# Editing a helical minibinder against a phasin domain

The starting design is a minibinder of 79 residues whose two helices lie along a helical surface of its target, a phasin domain-containing protein from Alphaproteobacteria. All structures and changes in binding here come from computer prediction, with no laboratory measurement.

Target sequence: MRERTLIEKAKVLIVESSANVRAYQAKLLEIAQANMQFAFEFAQRLATIRSPVEFPSVIAEFTSKRAAMLRQHSKGMAELSTKR

Starting binder sequence: NYPIAALKFLIETVKEDMKENKGILKEVEEIEEETDDEEDKKDSKKTAKKLKKILKMQDKFEKSAEKLVKFLEAEEKKN

A model of the two together, with the target as the first chain:
Amino acid sequence: MRERTLIEKAKVLIVESSANVRAYQAKLLEIAQANMQFAFEFAQRLATIRSPVEFPSVIAEFTSKRAAMLRQHSKGMAELSTKR
Amino acid sequence: NYPIAALKFLIETVKEDMKENKGILKEVEEIEEETDDEEDKKDSKKTAKKLKKILKMQDKFEKSAEKLVKFLEAEEKKN
């Protein structure tokens, strides 16, 4: 109960800045769209494989791309959290 | 089997991404509840609607991929 009050105060500070709220939500939506787009790109790449020897390199490529995407999402969220 | 393993990896990735997007949807819904500005409430409602559509598409994609894996596993057993 008391812990929720502290969390609620943090949310109120974010919400009171209307410009920051819209920028924050736009970033969240961008992340959600990127997550969906990644799956489509991965599926498309898998569909073009002609030989079993290609699978390990394709999986490695997309594992790396996913790690980079997740780091970008974390960085983008952290930048918004420090804005007024 | 590489094709089945690759599809299973894709499916697990989509499930993880859906979990993140569900968290995003919950956060947007909390913002809508707590904001007093009517234009911001409207923006949050619009954003939540788009997120629900994304989650619906991800769910359909994940389920279709699961069906393909089951089909391929059944075909492998015949051969």
């Amino acid at each position: 109960m008391r812990e929720r009050t502290l969390i609620e105060k943090a949310k109120v500070l974010i919400v009171e800045s209307s410009a920051n709220v819209r920028a924050y939500q736009a970033k969240l939506l961008e992340i959600a769209q990127a997550n969906m787009q990644f799956a489509f790109e991965f599926a498309q790449r898998l569909a073009t494989i002609r030989s079993p020897v290609e699978f390990p390199s394709v999986i490695a490529e997309f594992t790396s791309k996913r790690a980079a995407m997740l780091r970008q999402h974390s960085k983008g969220m952290a930048e918004l959290s420090t804005k007024r | 089997n590489y094709p089945i393993a690759a599809l299973k990896f894709l499916i697990e990735t989509v499930k993880e991404d859906m979990k993140e997007n569900k968290g995003i949807l919950k956060e947007v819904e909390e913002i809508e509840e707590e904001t007093d500005d009517e234009e911001d409430k409207k923006d949050s409602k619009k954003t939540a609607k788009k997120l629900k559509k994304i989650l619906k598409m991800q769910d359909k994609f994940e389920k279709s991929a699961e069906k393909l894996v089951k089909f391929l596993e059944a075909e492998e057993k015949k051969n």

Near the binder's N terminus, Ala6, Phe9 and Leu10 meet a hydrophobic patch around the target's Phe42, Leu46 and Phe55. Further along, Glu16 and Asp17 pair with target Arg66. The second helix runs back past target Arg22, Gln25, Leu29, Met36 and Phe40.

Each variant is made from, and compared with, the best design so far, called the incumbent. Edits are always to the binder, and the target's residues are marked as such.

## p.Glu20Gln/p.Glu27Pro/p.Ile31Ala/p.Asp37Met

Glu20 hydrogen-bonds to target Asn35 and Glu27 to target Tyr24. Ile31 rests on target Tyr24 and Gln25, while Asp37 grazes the surface. Do these edits compromise predicted binding?

Yes, they do. Pro27 and Met37 have no lasting contacts, Ala31 meets target Val21 instead, and the hydrogen bonds to target Asn35 from positions 20 and 21 disappear. Proline may disrupt the helix, though no single edit can be blamed.

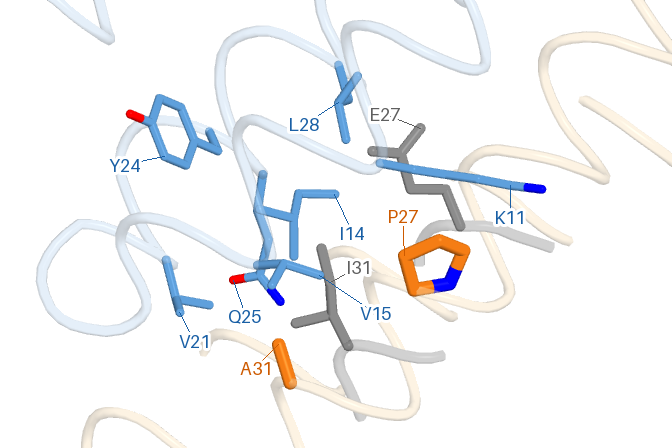
Binder edits p.Ile31Ala and p.Glu27Pro near target Val21, Tyr24 and Gln25, with old side chains gray, new ones orange and target residues blue. Dashes in these pictures mark polar contacts in a single prediction; only those that persist from model to model count as bonds in the text.

## p.Glu16Lys/p.Glu30Gln/p.Glu39Leu/p.Thr47Ile

Glu16 forms a salt bridge with target Arg66, Glu39 and Thr47 only brush the target, and Glu30 stays clear. Is this variant predicted to attach better?

No, about as before. Ile47 settles against target Gln25 and Leu29, while Lys16 cannot keep the salt bridge. Gain and loss may cancel, or neither may matter much.

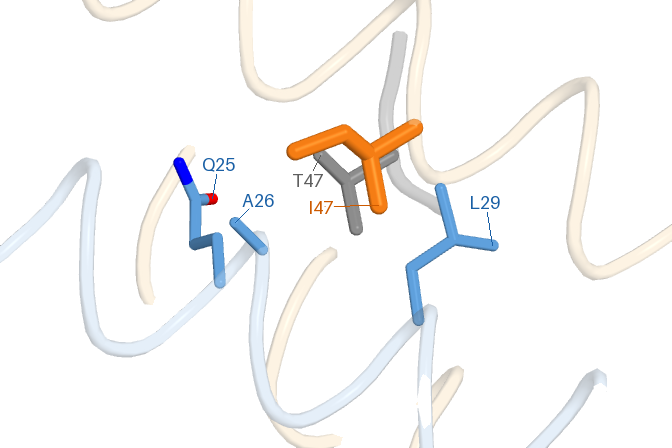
The edit p.Thr47Ile beside target Gln25 and Leu29.

## p.Pro3Ile/p.Asp17Leu/p.Glu39Tyr/p.Phe61Trp

Pro3 touches target Phe55, Asp17 pairs with target Arg66, Glu39 skims target Arg22, and Phe61 covers target Phe40 and Ala43. Any predicted binding penalty?

None, and no bonus either. Ile3 loses its contact, Trp61 keeps the same partners, and Leu17 lies against target Asn35 and Phe38. Nonpolar contact may make up for the missing salt bridge.

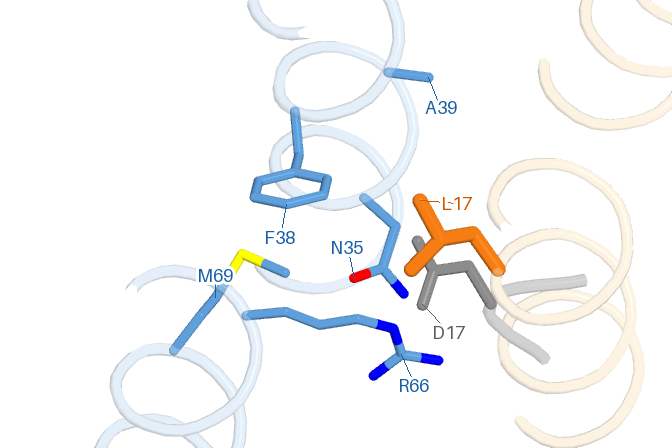
The edit p.Asp17Leu with target Asn35, Phe38 and Arg66.

## p.Leu51His

Leu51 sits against target Leu29. Could histidine here boost predicted binding?

No, it likely reduces it. His51 touches both target Leu28 and Leu29, but hydrogen bonds from binder Asn21 and Asp43 are lost. A rigid, polar ring probably suits these leucines poorly and unsettles the surrounding fit.

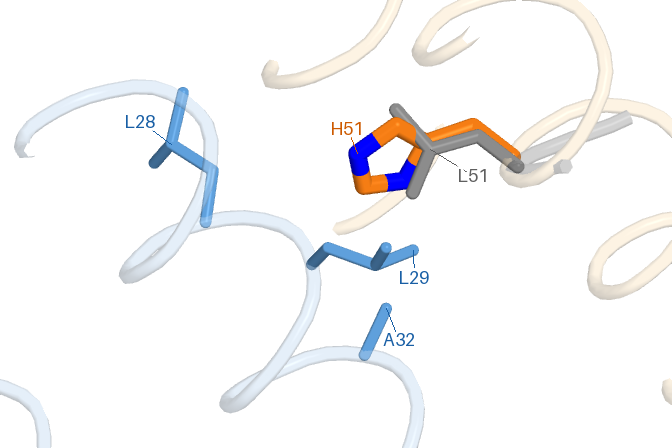
The edit p.Leu51His beside target Leu28 and Leu29.

## p.Pro3Met/p.Ile54Thr

Pro3 meets target Phe55, and Ile54 spans target Ala32, Gln33 and Met36. Do these edits damage the modelled interface?

No, binding likely holds. Met3 adds contact with target Leu46, while Thr54 retains only target Met36. A smaller branched residue seems tolerable at 54, although Met3 may be compensating.

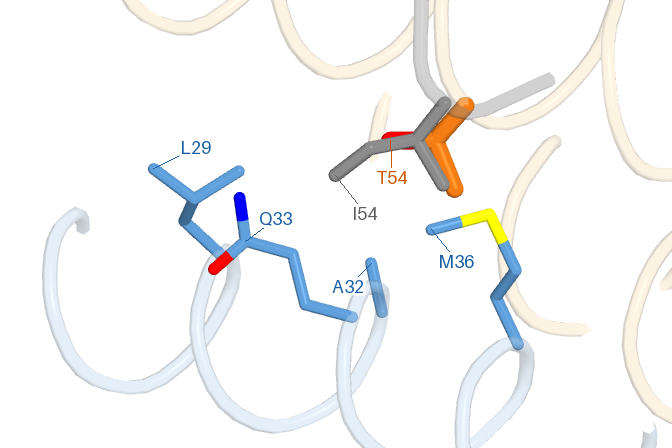
The edit p.Ile54Thr with target Ala32, Gln33 and Met36.

## p.Gln58Phe

Gln58 lies on target Met36. Does phenylalanine compromise predicted binding?

No, it matches the incumbent. The ring extends to target Asn35 and Ala39, while binder Leu10 trades target Ala39 for Leu46. There appears to be room for bulk, but no reward for it.

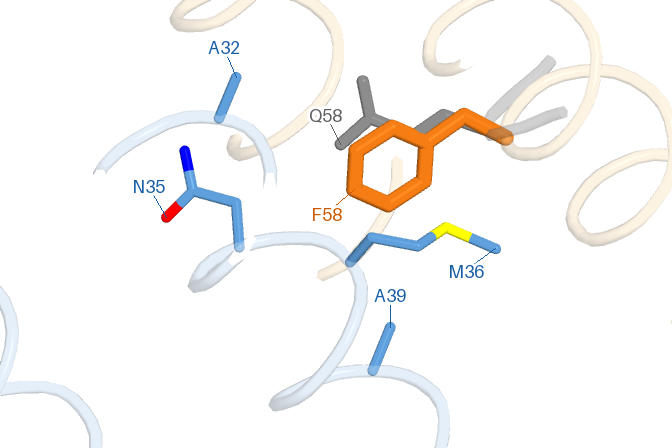
The edit p.Gln58Phe near target Asn35, Met36 and Ala39.

## p.Pro3Ala

Pro3 leans on target Phe55. With alanine there, is the binder expected to attach better?

No, much as before. Ala3 keeps that contact. Since isoleucine and methionine also appear in variants that hold level, this position seems undemanding.

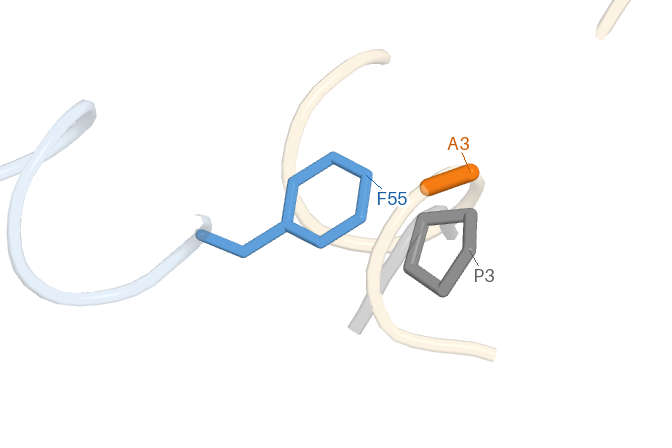
The edit p.Pro3Ala next to target Phe55.

## p.Glu20Gln/p.Phe61Leu

Glu20 hydrogen-bonds to target Asn35, and Phe61 rests on target Phe40 and Ala43. Is there a computed penalty for this pair?

None; it brings a bonus, and this variant becomes the incumbent. Gln20 keeps the hydrogen bond, and Leu61 nestles against target Ala39 and Phe40. Binder Phe9 now reaches target Thr63, and Met57 reaches target Phe40. The smaller leucine may let the helices seat better, but either edit could be responsible.

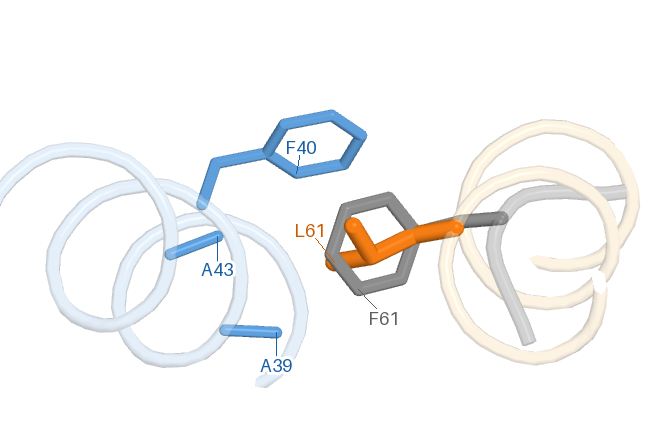
The edit p.Phe61Leu with target Ala39, Phe40 and Ala43.

## p.Glu27Tyr/p.Ile54Lys

Glu27 hydrogen-bonds to target Tyr24 and touches target Leu28. Ile54 covers target Ala32, Gln33 and Met36. Could these edits strengthen predicted binding?

No, it falls sharply. The modelled complex is too uncertain for its contacts to be read. A charge on a largely nonpolar surface at 54 is a plausible cause, as is extra bulk at 27.

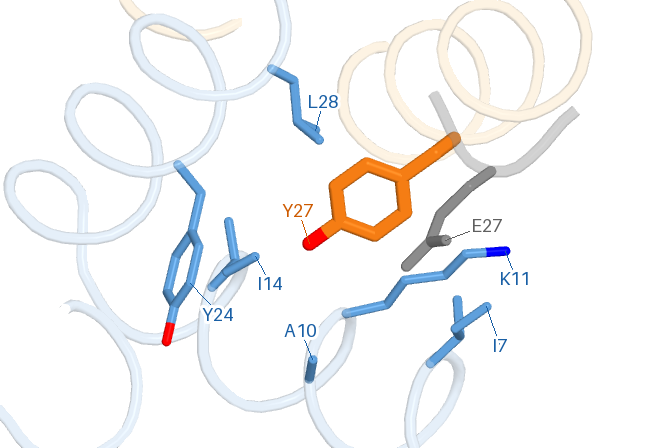
The edit p.Glu27Tyr near target Tyr24 and Leu28.

## p.Ile24Ser

Ile24 contacts target Leu28, Ile31 and Ala32. Does serine harm the modelled interface?

No, binding likely benefits, and p.Ile24Ser joins the incumbent. Ser24 touches only target Leu28, and binder Val28 gains contact with target Gln25, while Gln20 and Asn21 lose hydrogen bonds. These contacts do not explain the gain; relief of crowding is one possibility.

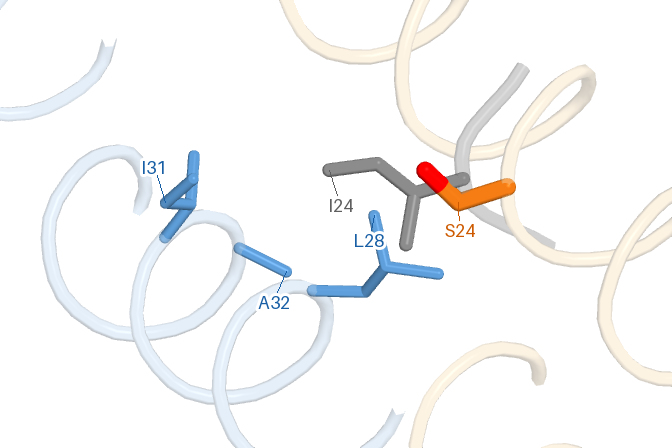
The edit p.Ile24Ser with target Leu28, Ile31 and Ala32.

## p.Tyr2Phe/p.Asp17Glu/p.Val28Tyr/p.Leu61Met

Tyr2 lies on target Phe55 and Pro56, and Asp17 bonds with target Asn35 and Arg66. Val28 meets target Gln25, and Leu61 meets target Ala39. Is predicted binding compromised?

Yes, severely. Glu17 keeps the salt bridge but not the hydrogen bond, and Tyr28 bonds to the backbone of target Gln25. Binder Phe9, Leu10 and Thr13 each lose a partner. Added bulk at 17 or 28 may displace the first helix, though the cause is not isolated.

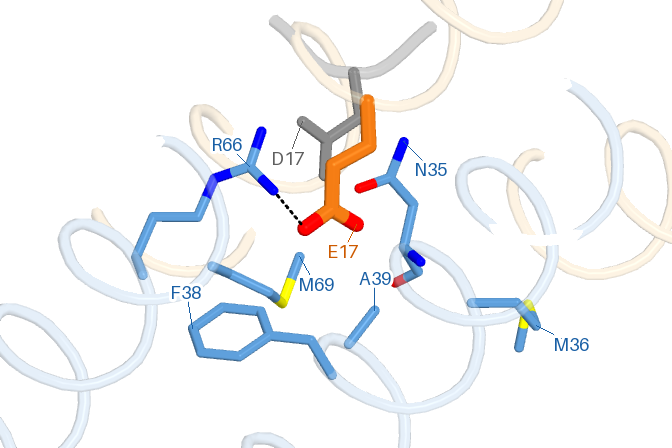
The edit p.Asp17Glu with target Asn35 and Arg66.

## p.Ala6Phe/p.Asp17Asn/p.Ser24Ile/p.Asp43Lys

Ala6 fits among target Leu46, Phe55 and Ile59. Asp17 pairs with target Arg66, Ser24 touches target Leu28, and Asp43 contacts target Arg22 and Gln25. Is the variant predicted to attach better?

No, far less well. Phe6 gains no new partners, Asn17 loses the salt bridge, and Lys43 leaves the target. Ile24 regains its old contacts, undoing an earlier favorable edit. Crowding at 6 and repulsion between Lys43 and target Arg22 may also contribute.

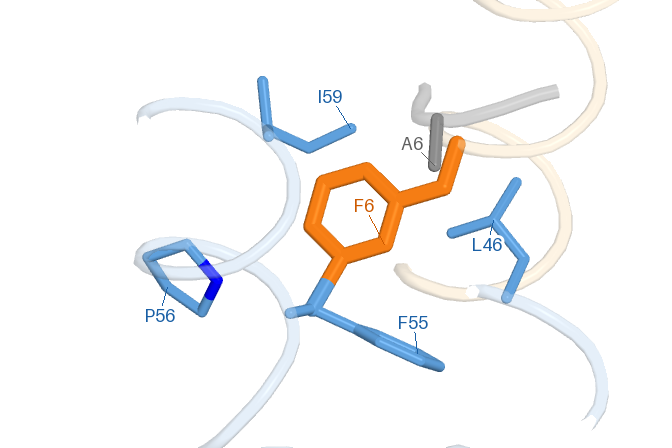
The edit p.Ala6Phe among target Leu46, Phe55 and Ile59.

## p.Phe9Trp/p.Glu27Gln

Phe9 rests on target Phe42 and Thr63, and Glu27 hydrogen-bonds to target Tyr24. Any cost to computed binding?

None, and no gain. Trp9 spreads onto target Phe38, Phe62 and Arg66, although binder Ala6 loses target Phe55. Gln27 keeps the hydrogen bond, which suggests that the charge here is dispensable.

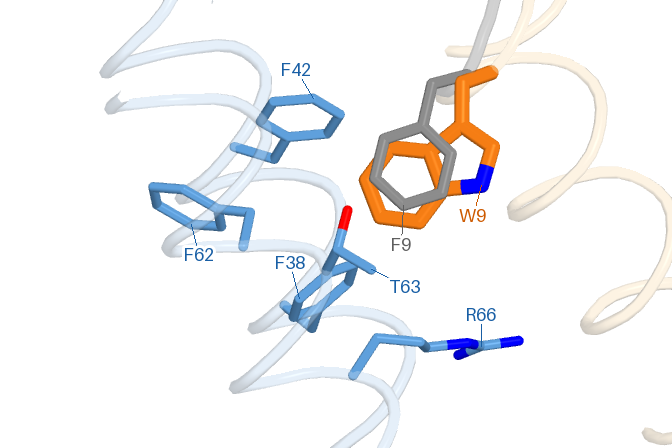
The edit p.Phe9Trp with target Phe38, Phe42 and Phe62.

## p.Ala6Tyr/p.Leu10Ile/p.Asp43Asn/p.Leu51Thr

Ala6 and Leu10 fill the hydrophobic patch, with Leu10 on target Ala39, Phe42 and Ala43. Asp43 contacts target Arg22 and Gln25, and Leu51 meets target Leu29. Could this set boost predicted binding?

No, it likely reduces it greatly. Tyr6 keeps only target Ile59 and Ile10 only target Phe42, while Asn43 and Thr51 hardly reach the surface. Binder Tyr2 and Phe9 lose contacts too. A ring at 6 may pry the helix away, and shortening 51 may add to the damage.

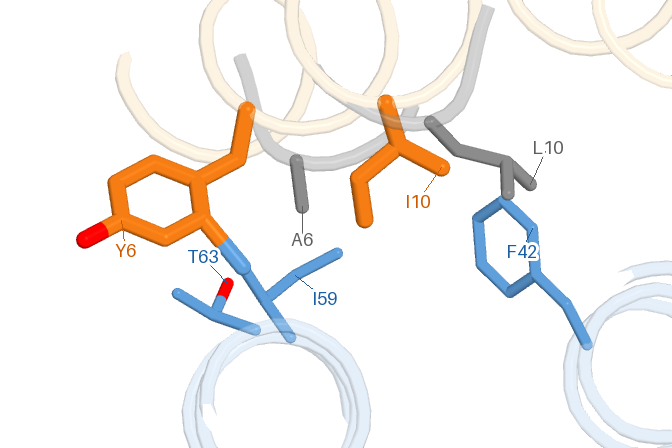
The edits p.Ala6Tyr and p.Leu10Ile near target Phe42 and Ile59, with the old binder laid onto the new pose.

## p.Tyr2Pro/p.Asp40Val/p.Gln58Leu/p.Phe71Tyr

Tyr2 covers target Phe55 and Pro56, and Asp40 bonds with target Ser18 and Arg22. Gln58 now only grazes target Met36, and Phe71 has no lasting contact. Do these edits damage the modelled interface?

No, binding likely improves, and all four pass into the incumbent. Pro2 keeps target Phe55, Val40 lies against target Ser18, Val21 and Arg22, and Leu58 meets target Met36. Tyr71 stays clear. Binder Asp43 takes over the salt bridge to target Arg22, so the variant may profit from adding nonpolar contact while retaining a charge pair.

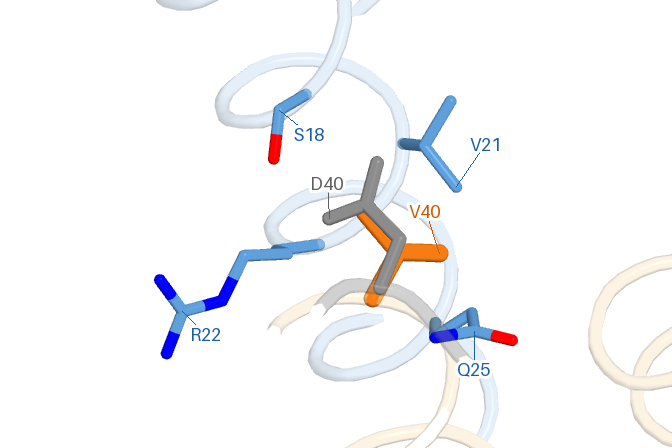
The edit p.Asp40Val with target Ser18, Val21 and Arg22.

## p.Glu39Ala/p.Met57Lys

Glu39 brushes target Arg22, and Met57 lies across target Met36 and Phe40. Does this pair weaken predicted binding?

No, it matches the incumbent. Both positions keep their partners. Lysine's hydrocarbon stem can probably stand in for methionine while its charged tip stays in water.

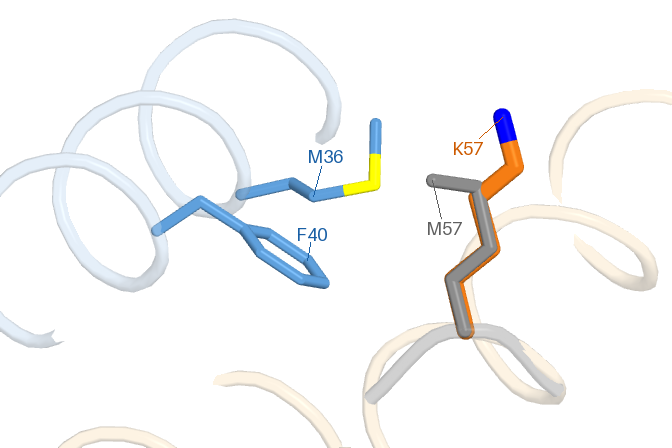
The edit p.Met57Lys beside target Met36 and Phe40.

## p.Phe9Met/p.Glu27Gln/p.Leu51Ala/p.Ile54Lys

Phe9 touches target Phe42 and Thr63, and Glu27 bonds to target Tyr24. Leu51 and Ile54 cover the stretch from target Leu29 to Met36. Is tighter attachment predicted?

No, it is much weaker. Met9 and Gln27 keep their main contacts, but Ala51 scarcely reaches target Leu29, and Lys54 stretches across target Leu29, Ala32, Gln33 and Met36. Lost packing at 51 and a partly buried charge at 54 are the likeliest causes, consistent with earlier variants.

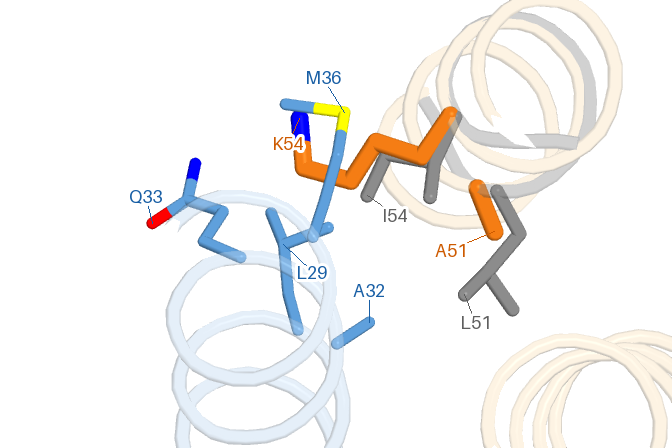
The edits p.Ile54Lys and p.Leu51Ala with target Leu29, Ala32 and Met36.

## p.Met57Lys/p.Glu75Leu

Met57 contacts target Met36 and Phe40, while Glu75 is off the interface. Any predicted penalty here?

Neither a penalty nor a bonus. Lys57 again preserves the contacts, and Leu75 finds no partner, so it presumably has little to offer.

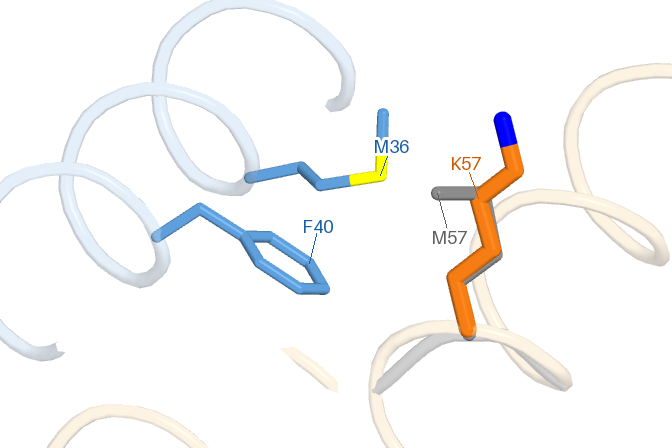
The edit p.Met57Lys against target Met36 and Phe40.

## p.Phe9Leu/p.Ser24Ala/p.Asp43Asn/p.Leu58Thr

Phe9 meets target Phe42 and Thr63, and Ser24 meets target Leu28. Asp43 pairs with target Arg22, and Leu58 rests on target Met36. Could these edits raise predicted affinity?

No, it likely stays level. Leu9 keeps target Phe42, Ala24 and Thr58 keep their partners, and Asn43 swaps the salt bridge for a hydrogen bond to target Gln25. These positions seem to accept modest changes.

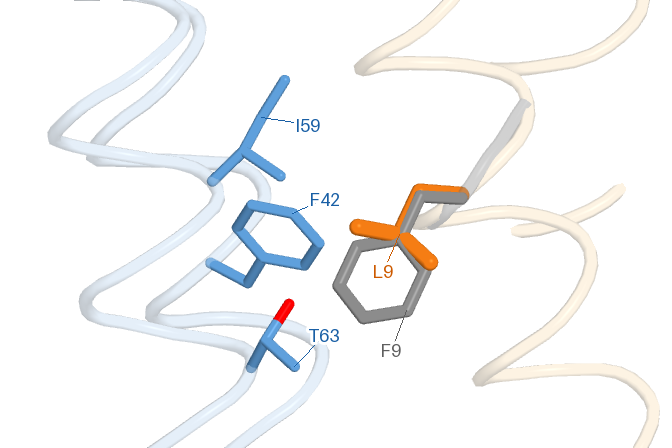
The edit p.Phe9Leu near target Phe42 and Thr63.

## What this target wants from a binder

The best design carries p.Tyr2Pro/p.Glu20Gln/p.Ile24Ser/p.Asp40Val/p.Gln58Leu/p.Phe61Leu/p.Phe71Tyr. It is predicted to bind far better than the start, with a confidently modelled interface.

Final binder sequence: NPPIAALKFLIETVKEDMKQNKGSLKEVEEIEEETDDEEVKKDSKKTAKKLKKILKMLDKLEKSAEKLVKYLEAEEKKN

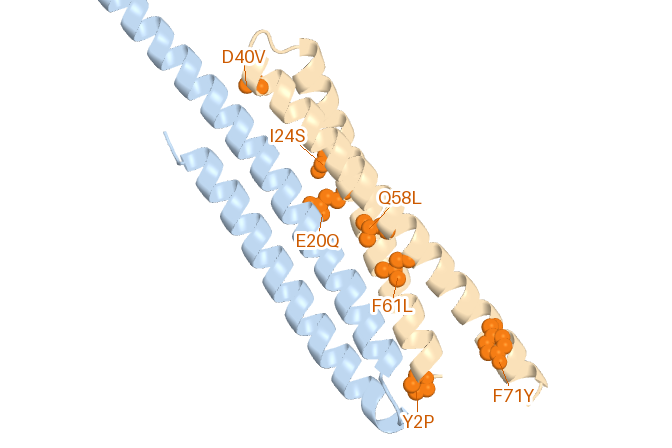
The whole final complex, with the target pale blue, the binder pale orange and side chains that differ from the start as orange spheres.

The predictions favor well-fitted nonpolar side chains over sheer bulk. On the first helix, that means Ala6 against target Leu46, Phe55 and Ile59, with Leu10 and a sizeable hydrophobic residue at 9 on target Phe42. Position 24, facing target Leu28, does best with a small side chain.

On the second helix, they favor Leu51 on target Leu29 and an uncharged, branched residue at 54 on target Met36. Val40, Leu58 and Leu61 belong to improved variants, though none is tested alone. Positions 3, 57 and 58 are permissive.

Polar contacts link binder 16 and 17 to target Arg66, 27 to target Tyr24, and 43 to target Arg22, yet each charge can be replaced in some variant without predicted loss.

The clearest thing to avoid is histidine at 51. Rings at 6, very short residues at 51, lysine at 43 or 54, proline or tyrosine at 27, and tyrosine at 28 are also suspect, although they appear only alongside other edits in variants predicted to bind worse.